Fitting a nanobody to a plasmid stabilization system protein

The surface this nanobody covered on its target, a plasmid stabilization system protein, consisted mostly of strands and adjoining loops. It mixed hydrophobic side chains with charged ones and with exposed backbone available for hydrogen bonding. Every structure and outcome described here was computed, and none was measured in a lab.

The target sequence: MTWLVNFSAQAEKFLKQQRIPKDIIYRLIQKALMKFRGERININLKKLGGVWEGFYRIRKGKVRIMAEFNFDNASVYIEVIDWRGNAYKS

The starting nanobody: QVQLQESGGGLVQPGGSLRLSCAASGFTFSESMMYWVRQAPEKGLEWVSTIRAHNGNTYYKDSVKGRFTVSRDNAKNTLYLQMNSLKPEDAAQYYCAKPNYSGLGRGPDNLGENYRGQGTQVTVSS

Backbone model:
Amino acid sequence: MTWLVNFSAQAEKFLKQQRIPKDIIYRLIQKALMKFRGERININLKKLGGVWEGFYRIRKGKVRIMAEFNFDNASVYIEVIDWRGNAYKS
Amino acid sequence: QVQLQESGGGLVQPGGSLRLSCAASGFTFSESMMYWVRQAPEKGLEWVSTIRAHNGNTYYKDSVKGRFTVSRDNAKNTLYLQMNSLKPEDAAQYYCAKPNYSGLGRGPDNLGENYRGQGTQVTVSS
Repeated sequence: MTWLVNFSAQAEKFLKQQRIPKDIIYRLIQKALMKFRGERININLKKLGGVWEGFYRIRKGKVRIMAEFNFDNASVYIEVIDWRGNAYKS
Repeated sequence: QVQLQESGGGLVQPGGSLRLSCAASGFTFSESMMYWVRQAPEKGLEWVSTIRAHNGNTYYKDSVKGRFTVSRDNAKNTLYLQMNSLKPEDAAQYYCAKPNYSGLGRGPDNLGENYRGQGTQVTVSS
């Protein structure tokens, strides 16, 4: 099954600035999709609520991804990619 | 600079309606998800509704579903909240907001680190 993965402007900028290949993101999305299909996959995946209702959070190492999955048209929108736990502090 | 300005609040009787507006500038409005939060006296911020940018999907706090409708007009850089069947518990200062992606490291549901305006007061007489 082929899923379309689109990136927000923030996500594109983060990947470019941090020199992270999109392949890493695609592999995490593939794991999330396998988990949604009921496969036993070791992935840090959490459904979000409130402001982020409709989004899931994926964590791998220091990277956090917040994404919306549309199962009707097999698409994923990557809203945010940032550093988890090391967010800028004053 | 990001600027958000809410308007349309006022005094209304229970069961009445109000339409809030939020004029936005200083960012690409059409590319940003937008949301409404509210704050009653001596209470914290409470999420009300969200509208996505890329697909227009809307989400609501359970207590306002069926009564409130969020919408946006990207040509006018304006966010709206239509509030029907208002109840005394809806009385609050209402703020429109957008995510501050630089502050997301403290958690995705940290409402205090988002951009928001000065708010508009909604009062529901008992």

Residues are numbered sequentially along each chain, without an antibody numbering scheme. At the start, the binder's CDR1 and CDR3 loops gathered around target Trp52, while CDR2 hydrogen-bonded to target Glu68 and to the backbone of target Val51 and Glu53. Each step made one or more replacements in the parent, meaning the best binder so far.

According to the prediction, Asn55→Phe/Asn57→Tyr/Leu104→Asp made the binder about as good at holding the target as before, so the parent stayed. Both asparagines had hydrogen-bonded to target Glu68. Phe55 instead lay across a target patch including Glu68, Val76 and Tyr77, and Tyr57 hydrogen-bonded to target Asn70. Asp104 gave up the leucine's contacts with target Trp52, Val80 and Arg64, and the binder shifted. Gains and losses may have cancelled.

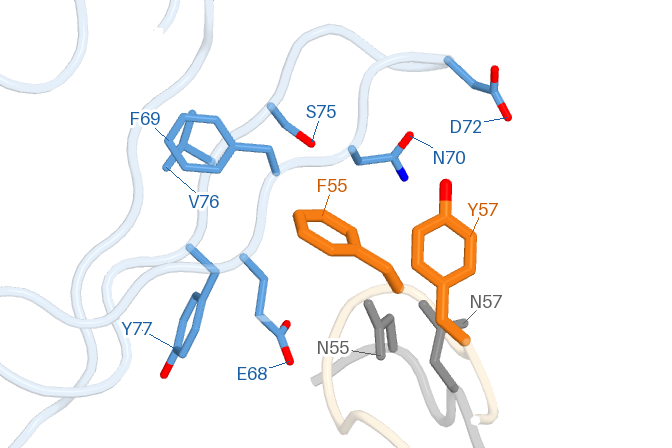
Asn55→Phe/Asn57→Tyr, with old side chains in gray, new ones in orange, and target residues including Glu68, Asn70 and Tyr77 in blue. Only one of the repeated predictions is pictured each time, with dashes for its possible hydrogen bonds; the text goes by what most predictions agree on, which may be fewer bonds.

Met33→Ile/His54→Val/Pro108→His left the nanobody a weaker predicted binder and was discarded. In the parent, Met33 touched target Trp52, His54 engaged target Glu68 and Tyr77, and Pro108 nestled against target Leu48, Trp52 and Met66. The variant could not be placed reliably, leaving no new contacts to interpret.

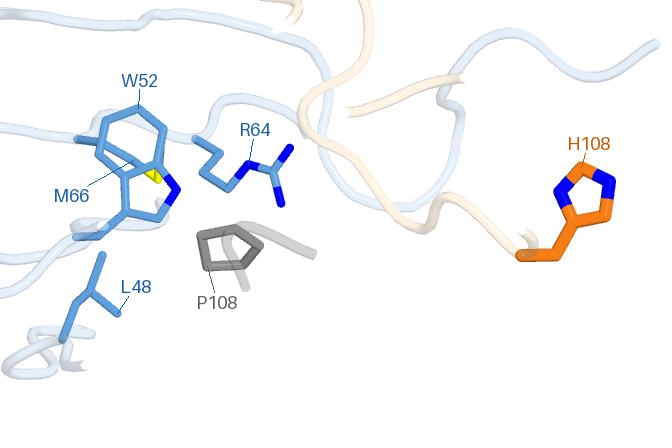
Pro108→His, laid onto the parent's pose, with target Leu48, Trp52 and Met66.

For modelled binding, Tyr59→Ser/Gly103→Phe was beneficial, and the variant became the parent. Ser59 in CDR2 kept contact with target Glu53 but lost the tyrosine's hydrogen bond to target Glu68. Binder Asn57 also lost its bond to that glutamate, while binder Arg52 gained a salt bridge to it. Phe103 in CDR3 found no lasting contact. The smaller serine may have made room for the charge pair, though neither replacement was tested alone.

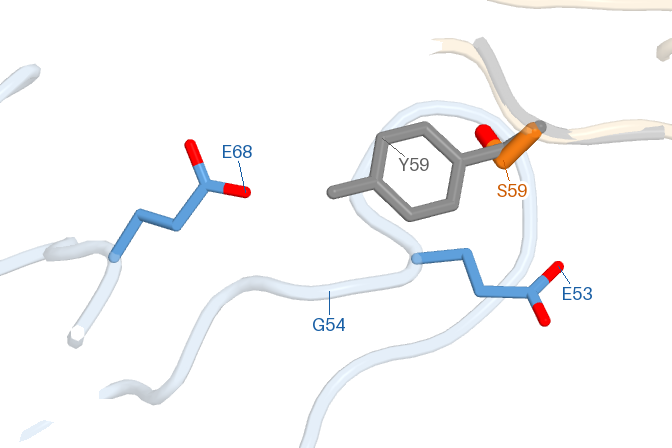
Tyr59→Ser beside target Glu53, Gly54 and Glu68.

Predicted affinity for Asn55→Phe/Asn57→Pro/Pro99→Ile went down, and the parent was kept. Ile99 met target Trp52 as the proline had. Pro57 still grazed target Glu68, whereas Phe55 lost touch. Nearby, binder His54 lost its hold on target Glu68 and Tyr77, suggesting that the replacements had disturbed the shape of CDR2.

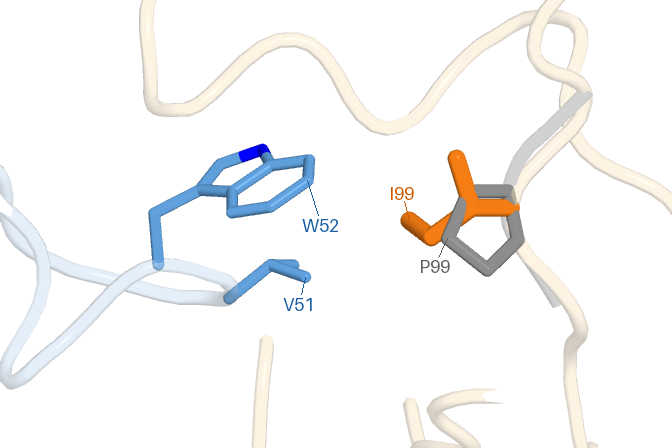
Pro99→Ile beside target Val51 and Trp52.

With Arg106→Gly/Gly112→Ala/Asn114→Asp, the complex was predicted to form more readily, and all three replacements were carried forward. None of these CDR3 positions held a steady contact before or after. Elsewhere, binder Leu111 reached target Val51, and binder Met33 traded target Glu79 for Phe55. Altered flexibility or charge in the loop may have helped these hydrophobic groups meet.

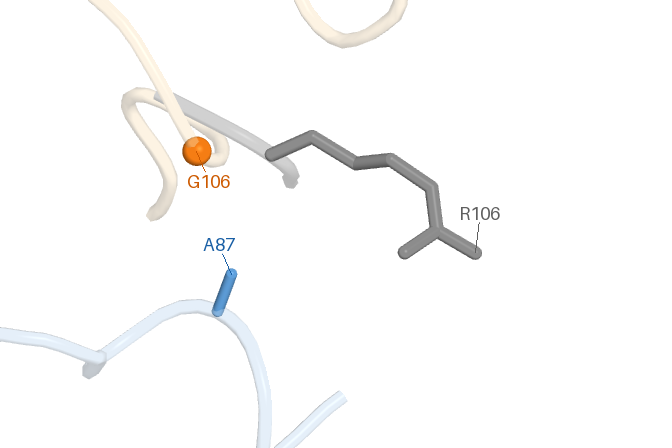
Arg106→Gly with target Ala87.

Compared with this new parent, Met33→Ala/His54→Val produced much looser computed binding and was dropped. Met33 had rested against target Trp52 and Phe55, and His54 against target Tyr77. The shorter side chains perhaps covered those aromatic rings less well, but the variant had no dependable placement to confirm this.

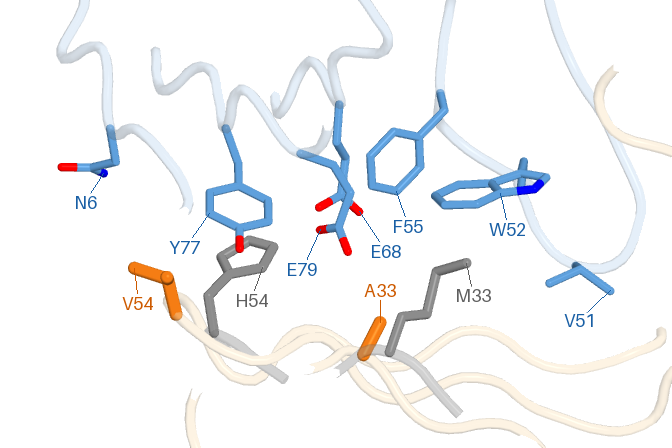
Met33→Ala/His54→Val among target Trp52, Phe55, Glu68 and Tyr77.

The prediction for Arg52→Met/Tyr101→Asp was a binder far worse at holding the target, so the parent remained. Met52 preserved contact with target Phe55 but lacked the arginine's salt bridge to target Glu68 and its hydrogen bond to the Glu53 backbone. Asp101 lost the tyrosine's hydrogen bond to target Glu79 and its packing against Val80, and an acid is an unlikely partner for that glutamate. The binder shifted, and new contacts, including a salt bridge from binder Asp109 to target Arg57, did not compensate.

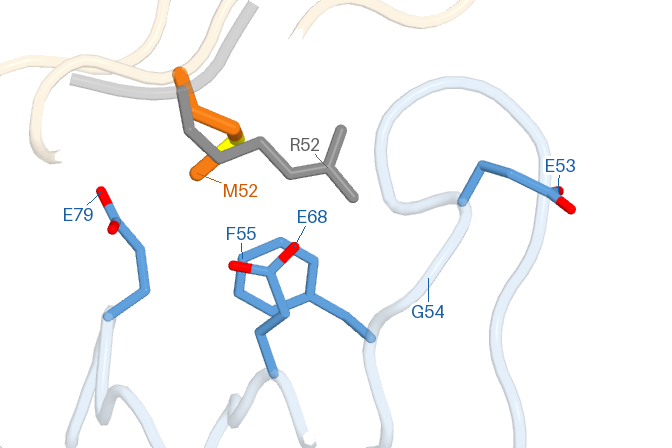
Arg52→Met beside target Glu53, Phe55 and Glu68.

Asn57→Glu/Pro99→Phe/Phe103→Tyr gave a weaker binder in the model and was set aside. Phe99 reached beyond target Trp52 to Met66 and Val80, but Glu57 brought a negative charge close to target Glu68. Tyr103 only brushed target Asn86, where the phenylalanine had by now settled against target Ala87. The binder moved, and its Tyr101 lost the hydrogen bond to target Glu79. Repulsion and added bulk were both plausible causes.

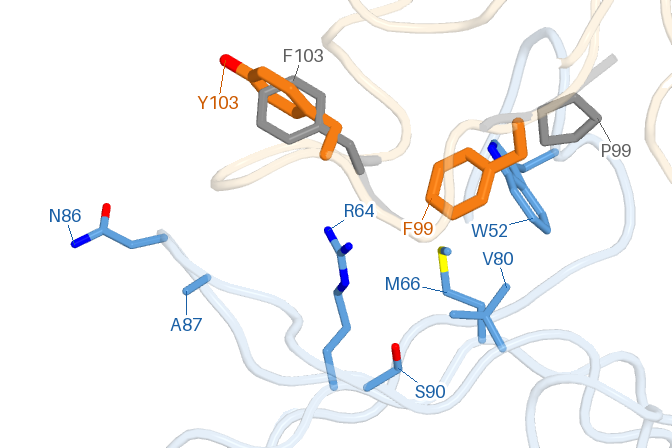
Pro99→Phe/Phe103→Tyr with target Trp52, Met66, Val80, Asn86 and Ala87.

As far as predicted binding went, Arg52→Ser was strongly detrimental, and the arginine stayed. Serine made only glancing contact with target Glu68. The salt bridge was gone, as were the hydrogen bond to target Glu53 and the packing against target Phe55. This step isolated Arg52, whose value probably came from combining a long, partly hydrophobic stem with a positively charged tip.

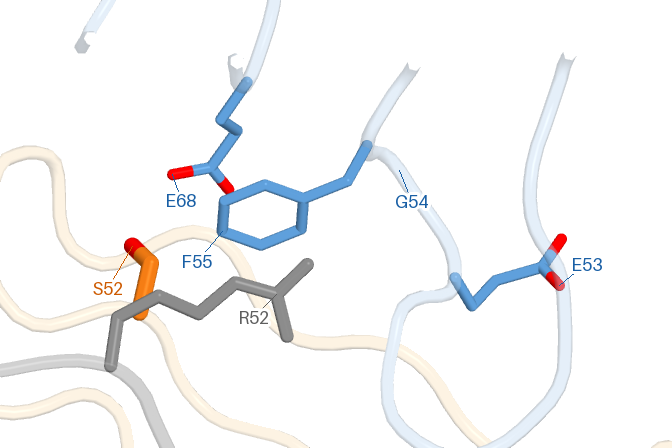
Arg52→Ser beside target Glu53, Phe55 and Glu68.

Predicted affinity for Phe103→Thr stayed about the same, and the parent was unchanged. The phenylalanine had leaned on target Ala87, while threonine found no regular partner. That contact apparently contributed little.

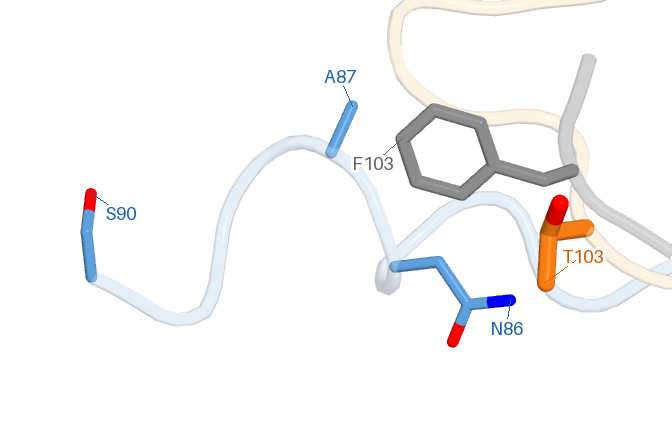
Phe103→Thr with target Asn86, Ala87 and Ser90.

Upon Tyr35→Ile/His54→Val/Leu111→Ile, the complex was expected to form far less readily, and the variant was rejected. Ile35 still touched target Val51 and Val54 still touched target Tyr77, but Ile111 lost the leucine's contact with Val51. So modest a difference in contacts did not explain so large a drop.

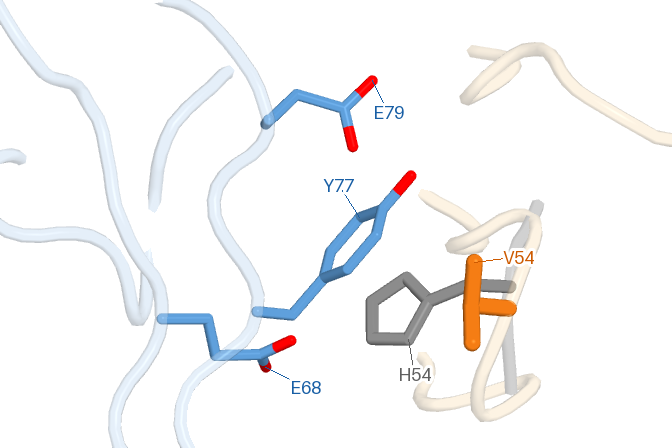
His54→Val beside target Glu68, Tyr77 and Glu79.

Relative to the parent, Met33→Trp/Pro108→Tyr produced much looser modelled binding and was not kept. Trp33 retained target Trp52 and exchanged Phe55 for Val51 and Glu79. Tyr108 left the proline's place against target Leu48 and merely skimmed Gly49 and Trp52. Binder Pro99 also came away from target Trp52, suggesting that the large rings crowded this area.

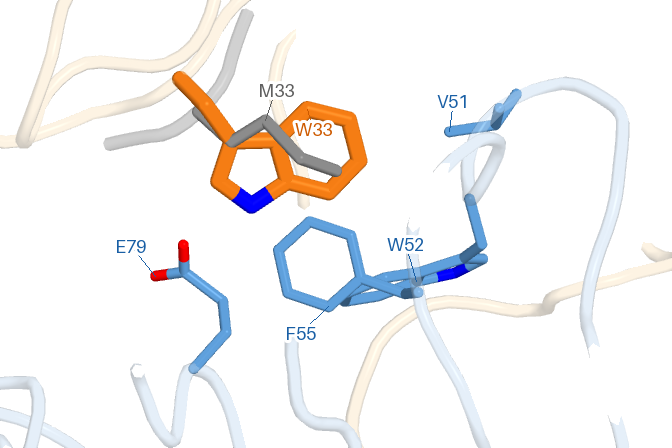
Met33→Trp among target Val51, Trp52, Phe55 and Glu79.

According to the prediction, Gly105→Tyr made the binder neither noticeably better nor worse at holding the target, so glycine stayed. Faint contacts with target Arg64 and Ala87 gave way to faint ones with target Tyr88 and Lys89. This CDR3 position seemed to have room for a ring but little use for one.

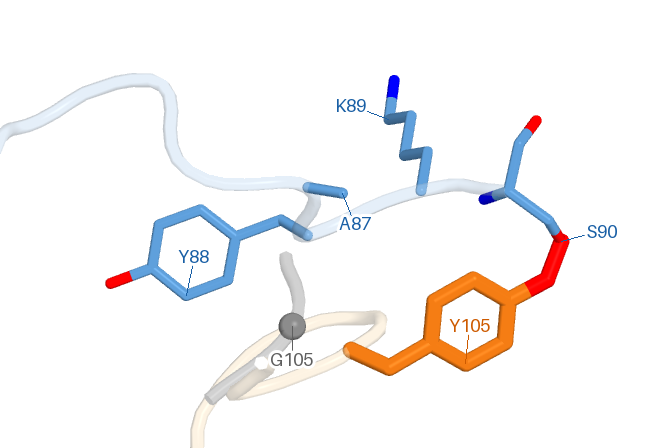
Gly105→Tyr with target Ala87, Tyr88 and Lys89.

Glu113→Phe left the nanobody a stronger predicted binder, and this variant became the parent. Neither side chain touched the target consistently, although binder Phe103 gained contact with target Asn86. Exchanging an acid for an aromatic ring may have changed how CDR3 settled, but the contacts gave no clear explanation.

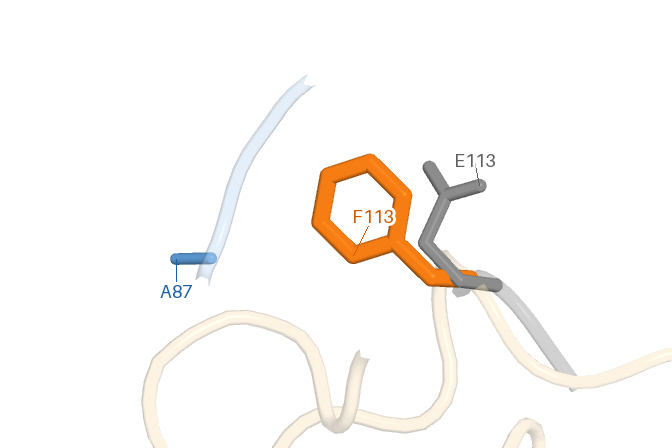
Glu113→Phe with target Ala87.

For computed binding, Pro108→Gln was detrimental, and the proline was retained. Glutamine still reached target Leu48 and Trp52 but lost Met66, and binder Phe103 lost target Asn86. A compact, rigid ring probably suited this hydrophobic patch better than a flexible polar side chain.

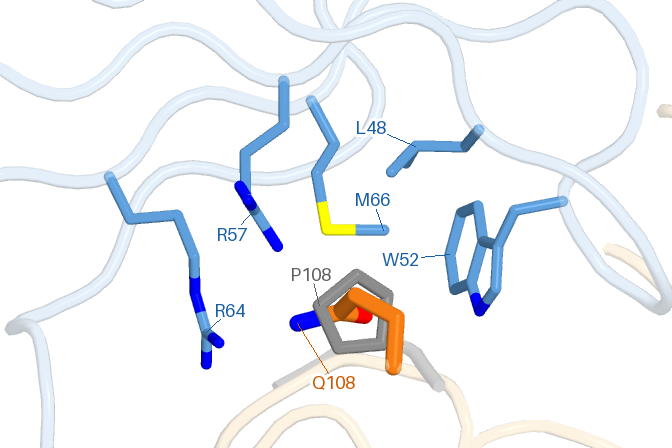
Pro108→Gln beside target Leu48, Trp52 and Met66.

Predicted affinity for Met33→Ile/Thr50→Ile fell sharply, so the parent stood. Thr50 had hydrogen-bonded to the backbone of target Val51, which an isoleucine side chain cannot do. A branched residue may also have fitted less well than Met33 against target Trp52 and Phe55. Both ideas remained tentative because the variant's position on the target was uncertain.

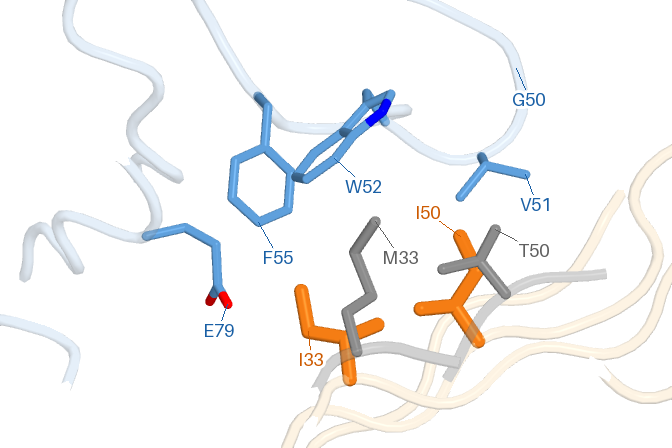
Met33→Ile/Thr50→Ile with target Val51, Trp52 and Phe55.

With Pro99→Leu/Leu104→Lys, the complex was predicted to form far less readily, and the pair was discarded. Leu99 kept contact with target Trp52, but Lys104 lost the leucine's packing against target Arg64 and Val80. The binder shifted, breaking the hydrogen bond from its Thr50 to target Val51. Lysine may have been repelled by target Arg64, or the larger residue at binder position 99 may have displaced the loop.

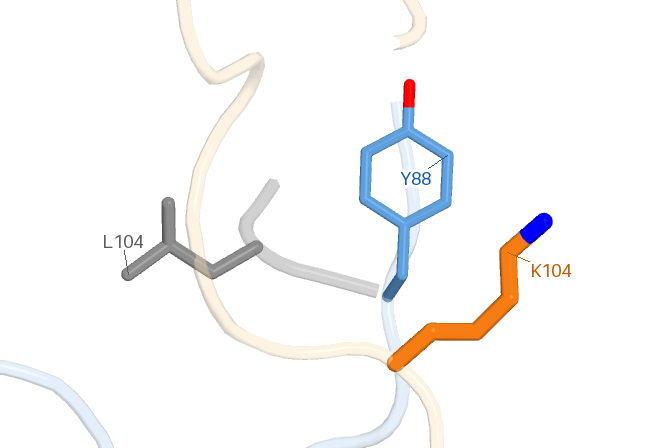
Leu104→Lys with target Tyr88, the parent laid onto the variant's pose.

The best design overall carried Tyr59→Ser/Gly103→Phe/Arg106→Gly/Gly112→Ala/Glu113→Phe/Asn114→Asp. It was predicted to bind far better than the starting nanobody, with moderate confidence in its interface.

Its sequence: QVQLQESGGGLVQPGGSLRLSCAASGFTFSESMMYWVRQAPEKGLEWVSTIRAHNGNTSYKDSVKGRFTVSRDNAKNTLYLQMNSLKPEDAAQYYCAKPNYSFLGGGPDNLAFDYRGQGTQVTVSS

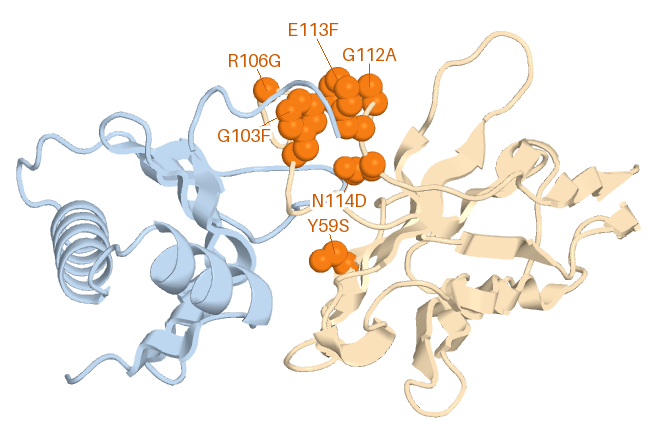
The whole final complex, with the target in pale blue, the binder in pale orange, and side chains that differ from the start as orange spheres.

The predictions favored a binder that surrounded target Val51 and Trp52 with close-fitting side chains and offered target Glu68 a positive charge. Single replacements gave the clearest support to the long, basic Arg52 and the compact, nonpolar Pro108. Grouped replacements suggested, less firmly, keeping the binder's flexible hydrophobic Met33, small Pro99, hydrogen-bonding Thr50 and Tyr101, and the rings of Tyr35 and His54.

The predicted gains came around that core, from a step that included a smaller residue at binder position 59 and from CDR3 replacements with no steady target contact. Binder positions 103 and 105 each tolerated a very different side chain. The predictions argued against removing Arg52 or making position 108 polar and, more tentatively, against crowding target Trp52 or placing like charges near target Glu68, Glu79 and Arg64.